# Side-chain replacements in a minibinder for bacterial ribosomal protein bS20

The target is the bacterial small ribosomal subunit protein bS20.

Target sequence: MPNIKSAIKRVKTSNERNAQNATVKSSMRTAVKKAEAAASNGAENAKELTNDAIRQLDKAAQKGLIHKNAASRQKSRLMKKAN

Starting binder sequence: PNESDKIVDEVPQRLLDIEMKVAEIAKNPAAAIAEGAPGGSPAAARIIIRLKKKEAEKLLDTVESLTDVKDKPNRDQAIDDTKDVISDIDRKLQ

Predicted complex (target, then binder):
């Protein structure tokens, strides 16, 4: 019954990917929000938070969770606010 | 900041959410069922993506109507970004 074993493996891999993708999206959304708030408040760590948000936007784009155009737009806006 | 500035400040997150949902549905049409599609067909998914475009269009109308914002460059950026999102969704619908 090799098809049953393959089907079980496929389900586990899909569930692991979905959970990882949900974590990546949630972390990215949070990082962007933190960076915007820090930039708006003039916090000293605004550049650090912006760099973290940029890394997470790129990661999400690489995984196909957002289009690269969406990531580029968000990064450009964050960089402008941090300056 | 006044109430209008607060609305503008929410635009980046709303656009990010719209774009994430569109990307999810474009990649897997069955994800449209969670958004109210009658099924997971590509045709049903495109209906939901059109509704997401409508969400962005309503956001654009809202932001363009906010003439009393104090941070005008931030409002102008929000308008430009929303227009870009609408254009990107249109390209996906072609």
């Amino acid at each position: 019954m090799p098809n049953i074993k393959s089907a079980i493996k496929r389900v586990k891999t899909s569930n692991e990917r979905n959970a990882q993708n949900a974590t990546v999206k949630s972390s990215m959304r949070t990082a962007v929000k933190k960076a915007e708030a820090a930039a708006s408040n003039g916090a000293e760590n605004a550049k650090e938070l912006t760099n973290d948000a940029i890394r997470q936007l790129d990661k999400a784009a690489q995984k196909g969770l957002i289009h690269k155009n969406a990531a580029s737009r968000q990064k450009s806006r964050l960089m402008k606010k941090a300056n | 900041p006044n109430e209008s500035d607060k609305i503008v400040d929410e635009v980046p997150q709303r656009l990010l959410d719209i774009e994430m949902k569109v990307a999810e549905i474009a990649k897997n049409p069955a994800a449209a069922i969670a958004e109210g599609a009658p099924g997971g067909s590509p045709a049903a998914a495109r209906i939901i993506i059109r509704l997401k475009k409508k969400e962005a269009e309503k956001l654009l109308d809202t932001v363009e109507s906010l003439t009393d914002v104090k941070d005008k460059p931030n409002r102008d950026q929000a308008i430009d970004d929303t227009k870009d999102v609408i254009s990107d969704i249109d390209r996906k619908l072609q």

All structures and outcomes described here are model predictions, not experimental findings.

## The central contacts of helix 1 and their support in helix 4

Assuming the starting binder acquires Pro12 to Tyr and Glu19 to Gln, both in helix 1, the complex is predicted to be much less stable. Tyr12 loses proline's contact with target Glu36, and neutral Gln19 gives up the salt bridge to target Arg73. Either change could contribute. The starting design remains the baseline until a candidate improves on it.

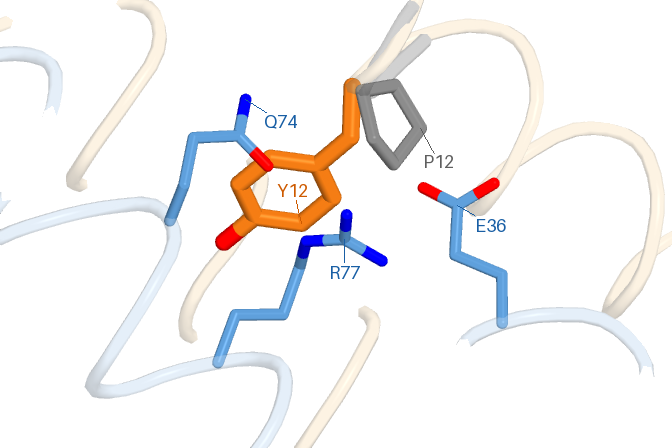
Pro12 to Tyr near target Glu36, Gln74 and Arg77, with the old side chain gray, the new one orange and target residues blue. In every panel, a dashed line is a polar contact in that particular model; the text goes by what most predictions agree on, which may be fewer bonds.

Met20 to Phe, combined with Asp88 to Ser in helix 4, is predicted to be strongly unfavorable for binding. In the baseline, Met20 lies against target Lys25, Met28 and Ile66, while Asp88 pairs with target Arg73. The candidate has no reliable bound model, so the effects of the rigid ring and the lost charge cannot be separated.

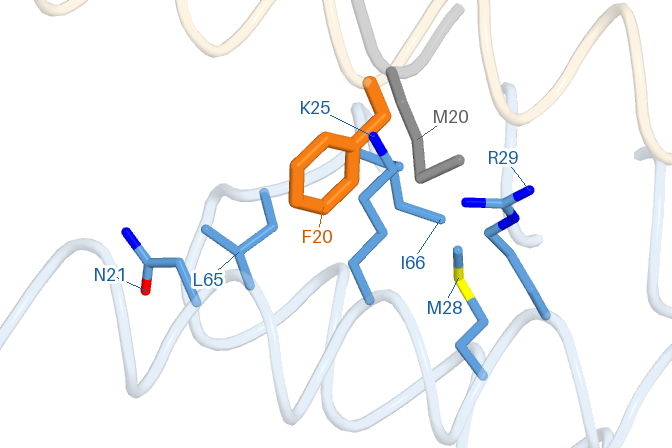
Met20 to Phe near target Lys25, Met28, Arg29 and Ile66.

As a result of Leu16 to Gln and Gln77 to Ala, predicted affinity falls sharply. Leu16 normally rests against target Met28, Val32, Ile66 and Gln74, a largely nonpolar patch that probably suits an amide poorly. Alanine also cannot make the hydrogen bond from binder Gln77 to target Lys80. No dependable placement emerges.

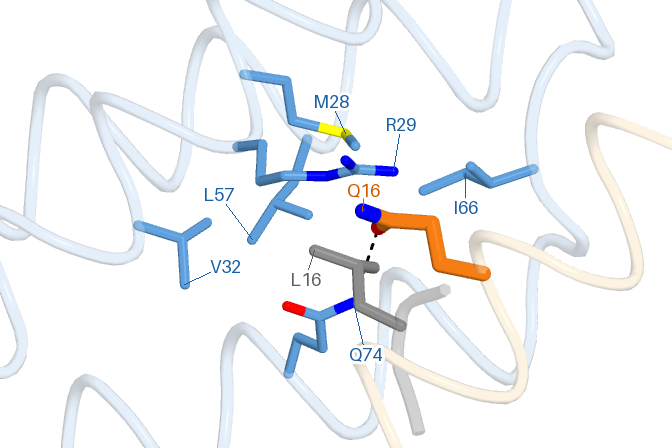
Leu16 to Gln near target Met28, Val32, Ile66 and Gln74.

With Pro12 to Gly and Met20 to Ile, the modelled complex is less stable. Gly12 keeps the backbone hydrogen bond to target Gln74 but has no side chain to meet target Glu36 and Arg77. Branched Ile20 touches target Arg29 and Ile66 while losing Lys25 and Met28, so both replacements give up existing packing.

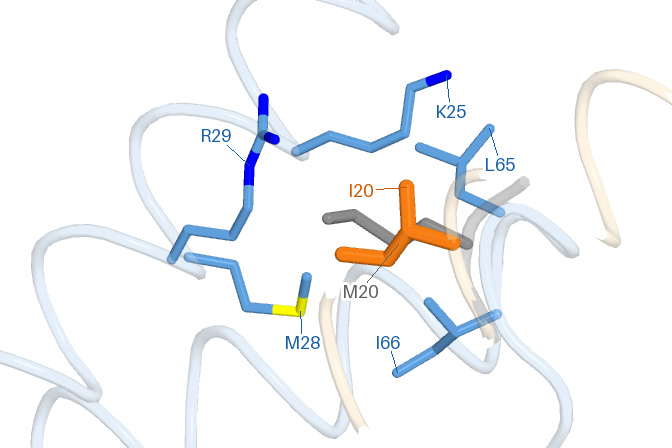
Met20 to Ile near target Lys25, Met28, Arg29 and Ile66.

Gln77 to Asp, in helix 4, is unfavorable for predicted binding. The hydrogen bond to target Lys80 becomes a salt bridge, which might seem an advantage. The contacts do not explain the decline.

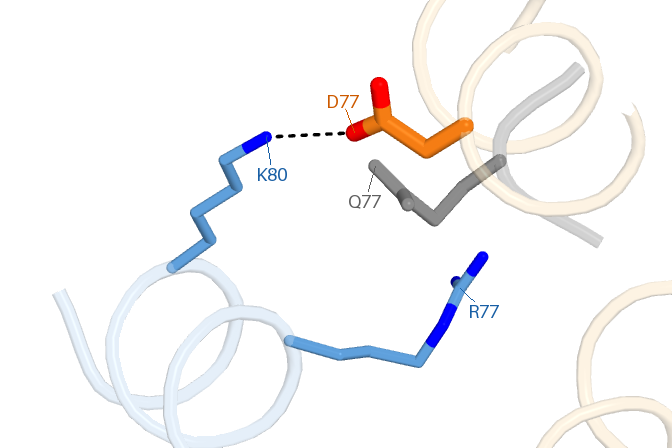
Binder Gln77 to Asp near target Arg77 and Lys80.

Following Gln13 to Met and Ala23 to Val, predicted affinity increases. Met13 trades a hydrogen bond to the backbone of target Arg29 for packing against target Arg29, Val32 and Lys33. Val23 reaches target Leu65, which alanine only grazes, and binder Lys27 gains a hydrogen bond to the backbone of target Gly64. Added nonpolar contact may account for the gain, though neither replacement is isolated. Both enter the baseline.

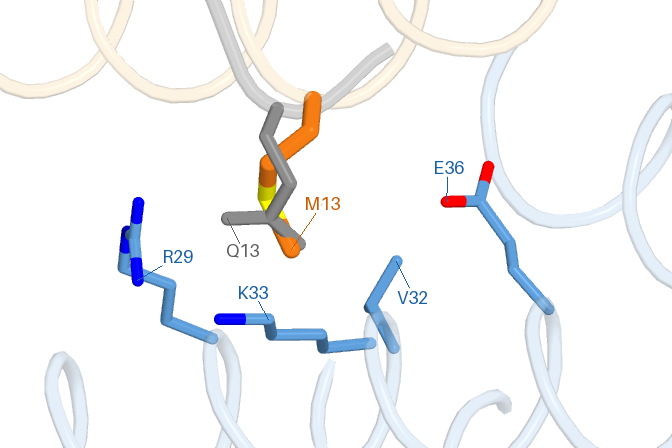
Gln13 to Met near target Arg29, Val32, Lys33 and Glu36.

## The hydrophobic patch and its charged rim

If the binder acquires Met20 to Arg, the complex is expected to be far less stable. Met20 now sits among target Lys25, Met28, Arg29 and Ile66, and the arginine candidate cannot be placed with confidence. A positive charge probably suits neither the two basic neighbors nor the two hydrophobic ones.

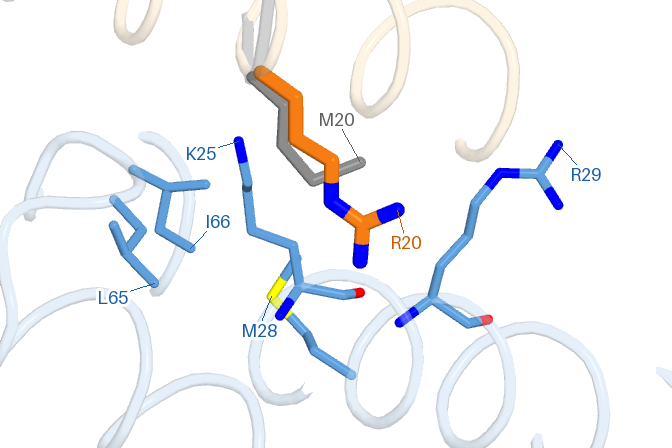
Met20 to Arg, laid onto the baseline pose, near target Lys25, Met28, Arg29 and Ile66.

Leu16 to Asn is computed to be highly unfavorable for binding. Leucine's contacts with target Met28 and Gln74 give way to contacts with target Ile66 and Ala70 and a hydrogen bond to the His67 backbone. The binder shifts, and its Pro12 loses target Gln74 and Arg77. This suggests that a nonpolar side chain at position 16 holds helix 1 in register.

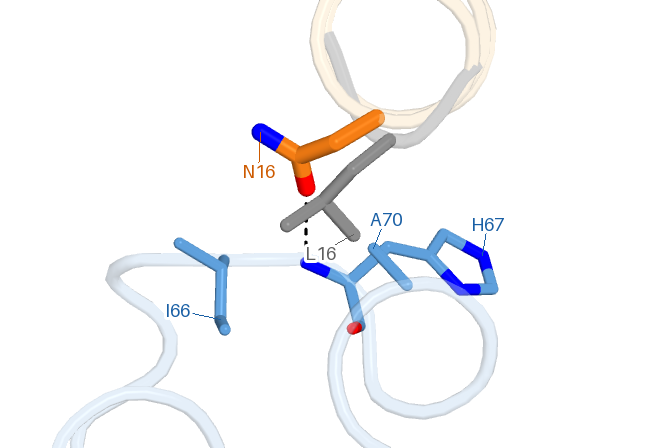
Leu16 to Asn, with the old binder laid onto the new pose, near target Ile66, His67 and Ala70.

As a result of Leu16 to Ser and Met20 to Tyr, modelled affinity drops steeply. Both original side chains, one helical turn apart, contact target Met28. With a small polar group at one site and a bulky ring at the other, no convincing bound arrangement is found.

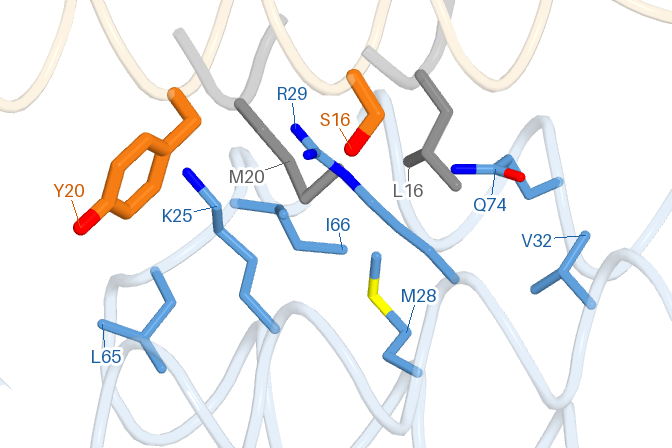
Met20 to Tyr and Leu16 to Ser near target Lys25, Met28, Ile66 and Gln74.

Given Glu24 to Ala and Gln77 to Asp, the predicted complex is less stable. Ala24 loses the salt bridge to target Lys25 and makes no lasting contact, while Asp77 again pairs with target Lys80. Because Asp77 alone is already unfavorable in the earlier prediction, the cost of Ala24 is uncertain.

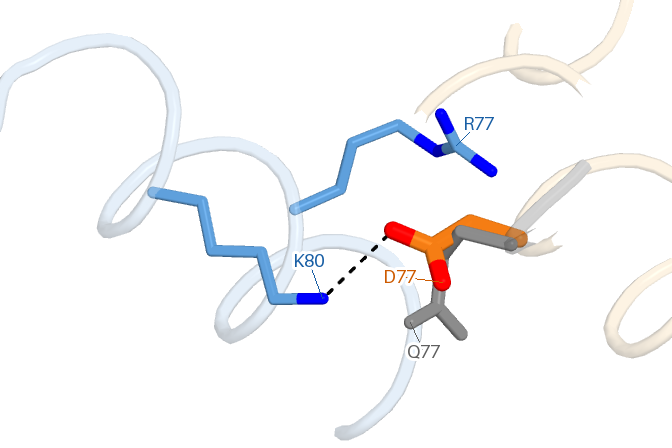
Binder Gln77 to Asp near target Arg77 and Lys80.

The pair Asp17 to Glu and Met20 to Leu is predicted to be unfavorable for binding. Glu17 retains the salt bridge to target Arg29, and Leu20 touches the same target residues as methionine. The unchanged partners offer no explanation, although the altered length or branching may fit less well.

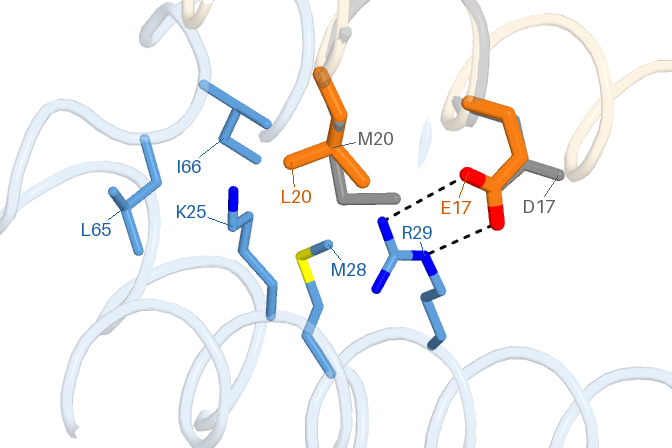
Met20 to Leu and Asp17 to Glu near target Lys25, Met28, Arg29 and Ile66.

With Glu19 to Asn, predicted affinity decreases greatly. Asn19 hydrogen-bonds to the backbone of target His67 but loses target Ala70 and the salt bridge to target Arg73. Binder Asp88 also loses its bridge to that arginine, while binder Asp84 gains one. As with Gln19, removing negative charge beside this basic surface appears costly.

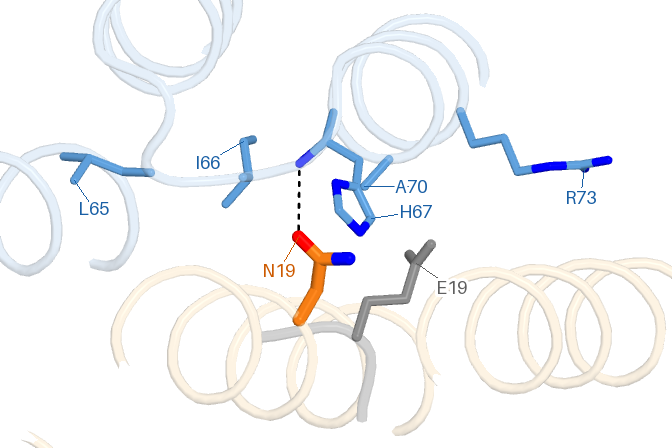
Glu19 to Asn near target His67, Ala70 and Arg73.

Assuming the binder acquires Met13 to Asp, the complex is predicted to be more stable. Methionine only packs against target Arg29, Val32 and Lys33, whereas aspartate forms salt bridges with both basic residues and still lies against the lysine. Charge pairing evidently outweighs the lost nonpolar contact. Asp13 joins the baseline.

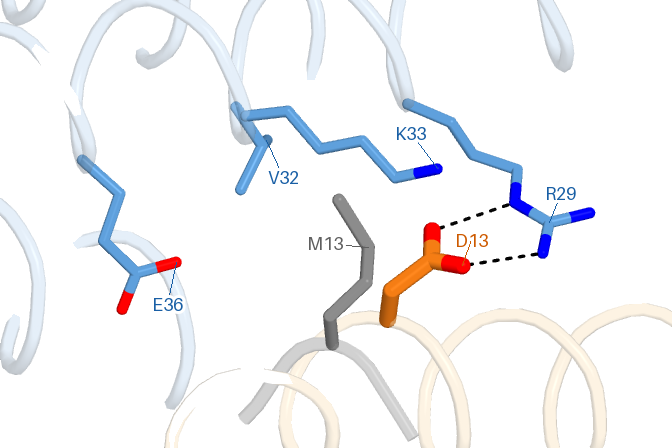
Met13 to Asp near target Arg29, Val32 and Lys33.

## Helix 1 and the target loop from Gly64 to His67

Pro12 to Lys together with Lys27 to Asp is expected to be very unfavorable for binding. The first puts a positive charge where proline meets target Arg77. The second removes the side-chain donor for a hydrogen bond to the backbone of target Gly64. Either could explain why the binding position becomes uncertain.

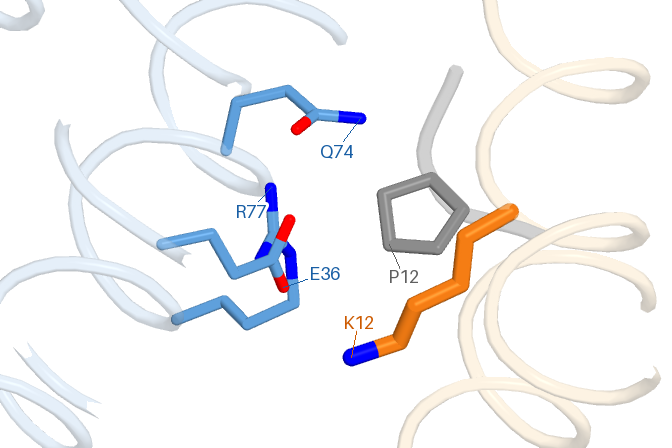
Pro12 to Lys, laid onto the baseline pose, near target Glu36, Gln74 and Arg77.

As a result of Met20 to Tyr alone, computed affinity falls markedly. The ring contacts target Lys25, Leu65 and Ile66 but leaves Met28 and Arg29, and binder Glu24 loses its salt bridge to target Lys25. Taken with the other replacements here, this suggests that the site prefers a flexible, unbranched, uncharged side chain.

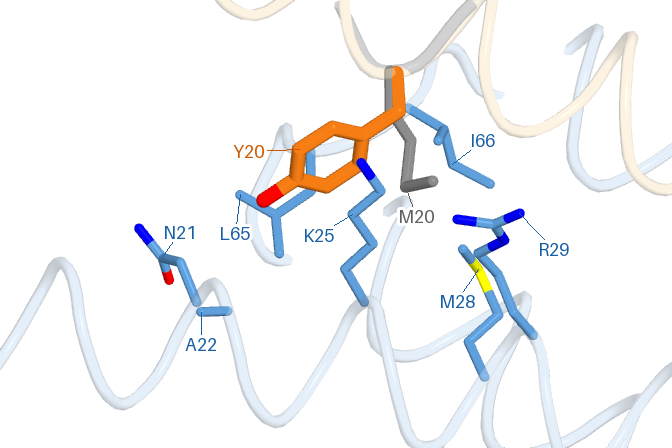
Met20 to Tyr near target Lys25, Met28, Arg29, Leu65 and Ile66.

If the binder takes Pro12 to Asn, the modelled complex is less stable. Asn12 still touches target Arg77, but the backbone hydrogen bond to target Gln74 disappears, as does the contact between binder Leu16 and that glutamine. Proline's compact, constrained ring may help seat this stretch of helix.

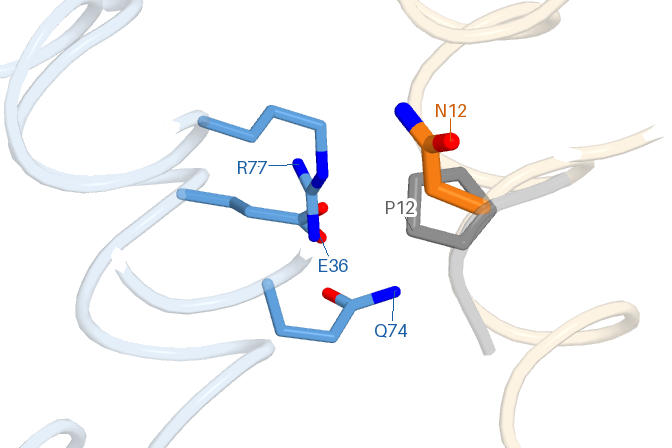
Pro12 to Asn near target Glu36, Gln74 and Arg77.

Glu19 to Asp combined with Asp84 to Gly is predicted to be favorable for binding. The shorter Asp19 gives up the bridge to target Arg73, packs against target Ile66, His67 and Ala70, and hydrogen-bonds to the His67 backbone. Gly84, in helix 4, scarcely reaches target Arg73. Binder Val23 and Asp88 gain contacts with target His67, and Asp88 also hydrogen-bonds to target Asn69.

Asn19 makes a hydrogen bond to the same backbone yet fares poorly, so the retained charge may matter, although Gly84 prevents a clean comparison. Both replacements enter the baseline.

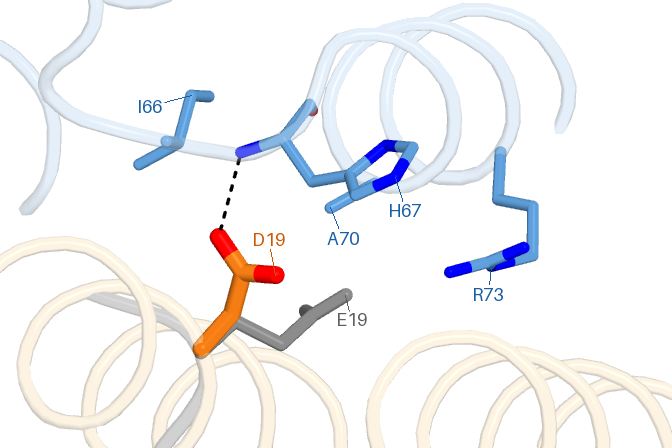
Glu19 to Asp near target Ile66, His67, Ala70 and Arg73.

Following Leu15 to Val and Leu16 to Thr, predicted affinity decreases. Binder position 15 only brushes target Gln74 in either form, while Thr16 is too short to keep leucine's packing on target Met28 and Gln74. Binder Pro12 loses its hydrogen bond, and binder Asp19 loses target Ile66. Position 16 is the likelier cause, though it is not changed alone here.

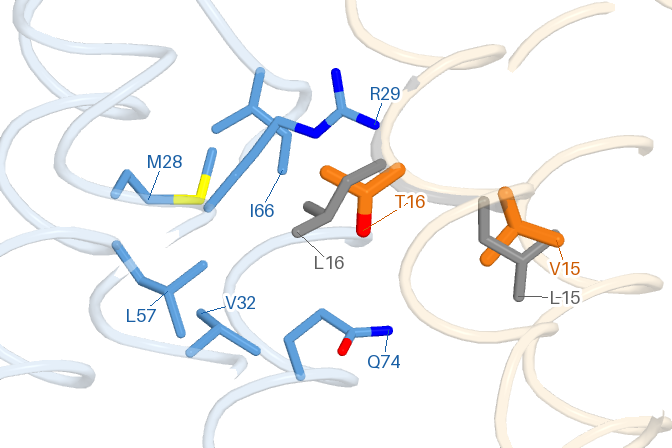
Leu16 to Thr and Leu15 to Val near target Met28, Ile66 and Gln74.

Assuming the binder acquires Asp88 to Lys, the complex is predicted to be much less stable. Asp88 touches target His67, hydrogen-bonds to target Asn69 and pairs with target Arg73. Reversing its charge probably turns that pairing into repulsion, and no trustworthy bound model results.

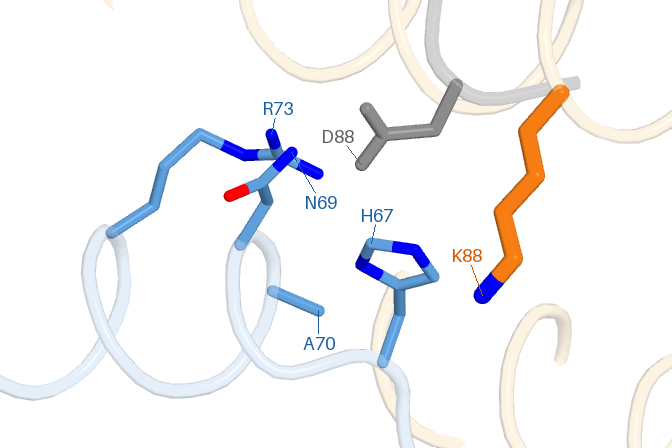
Asp88 to Lys near target His67, Asn69 and Arg73.

## The complete interface

The best design carries Gln13 to Asp, Glu19 to Asp, Ala23 to Val and Asp84 to Gly. It is predicted to bind far better than the starting design, with a confidently modelled interface.

Final binder sequence: PNESDKIVDEVPDRLLDIDMKVVEIAKNPAAAIAEGAPGGSPAAARIIIRLKKKEAEKLLDTVESLTDVKDKPNRDQAIDDTKGVISDIDRKLQ

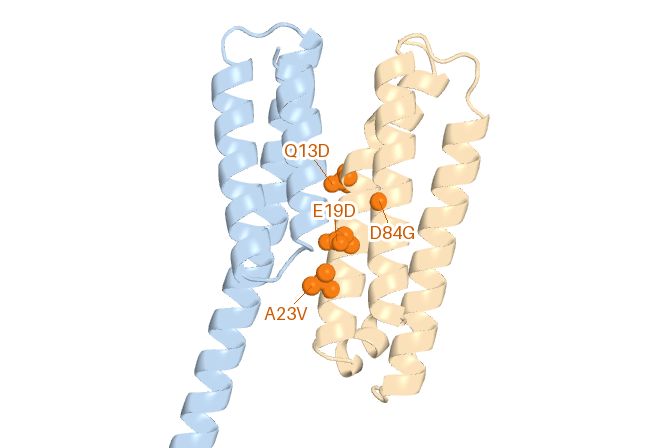
The final complex, with the target pale blue, the binder pale orange and side chains that differ from the start as orange spheres.

The predictions favor a nonpolar center on binder helix 1, with Leu16 against target Met28 and Gln74, Met20 against target Lys25, Arg29 and Ile66, and compact Pro12 beside target Gln74 and Arg77. Acidic binder residues surround it: Asp13 pairs with target Arg29 and Lys33, Asp17 with target Arg29, Glu24 with target Lys25, and Asp88 with target Arg73. Binder Asp19, Val23 and Lys27 engage the target loop, though Asp19 and Val23 each arrive with a second replacement.

The predictions disfavor polar side chains at binder position 16, aromatic, branched or basic ones at 20, neutral amides at 19 and a positive charge at 88. An added salt bridge is not always a gain: opposite target Lys80, neutral Gln77 on the binder is preferred to aspartate.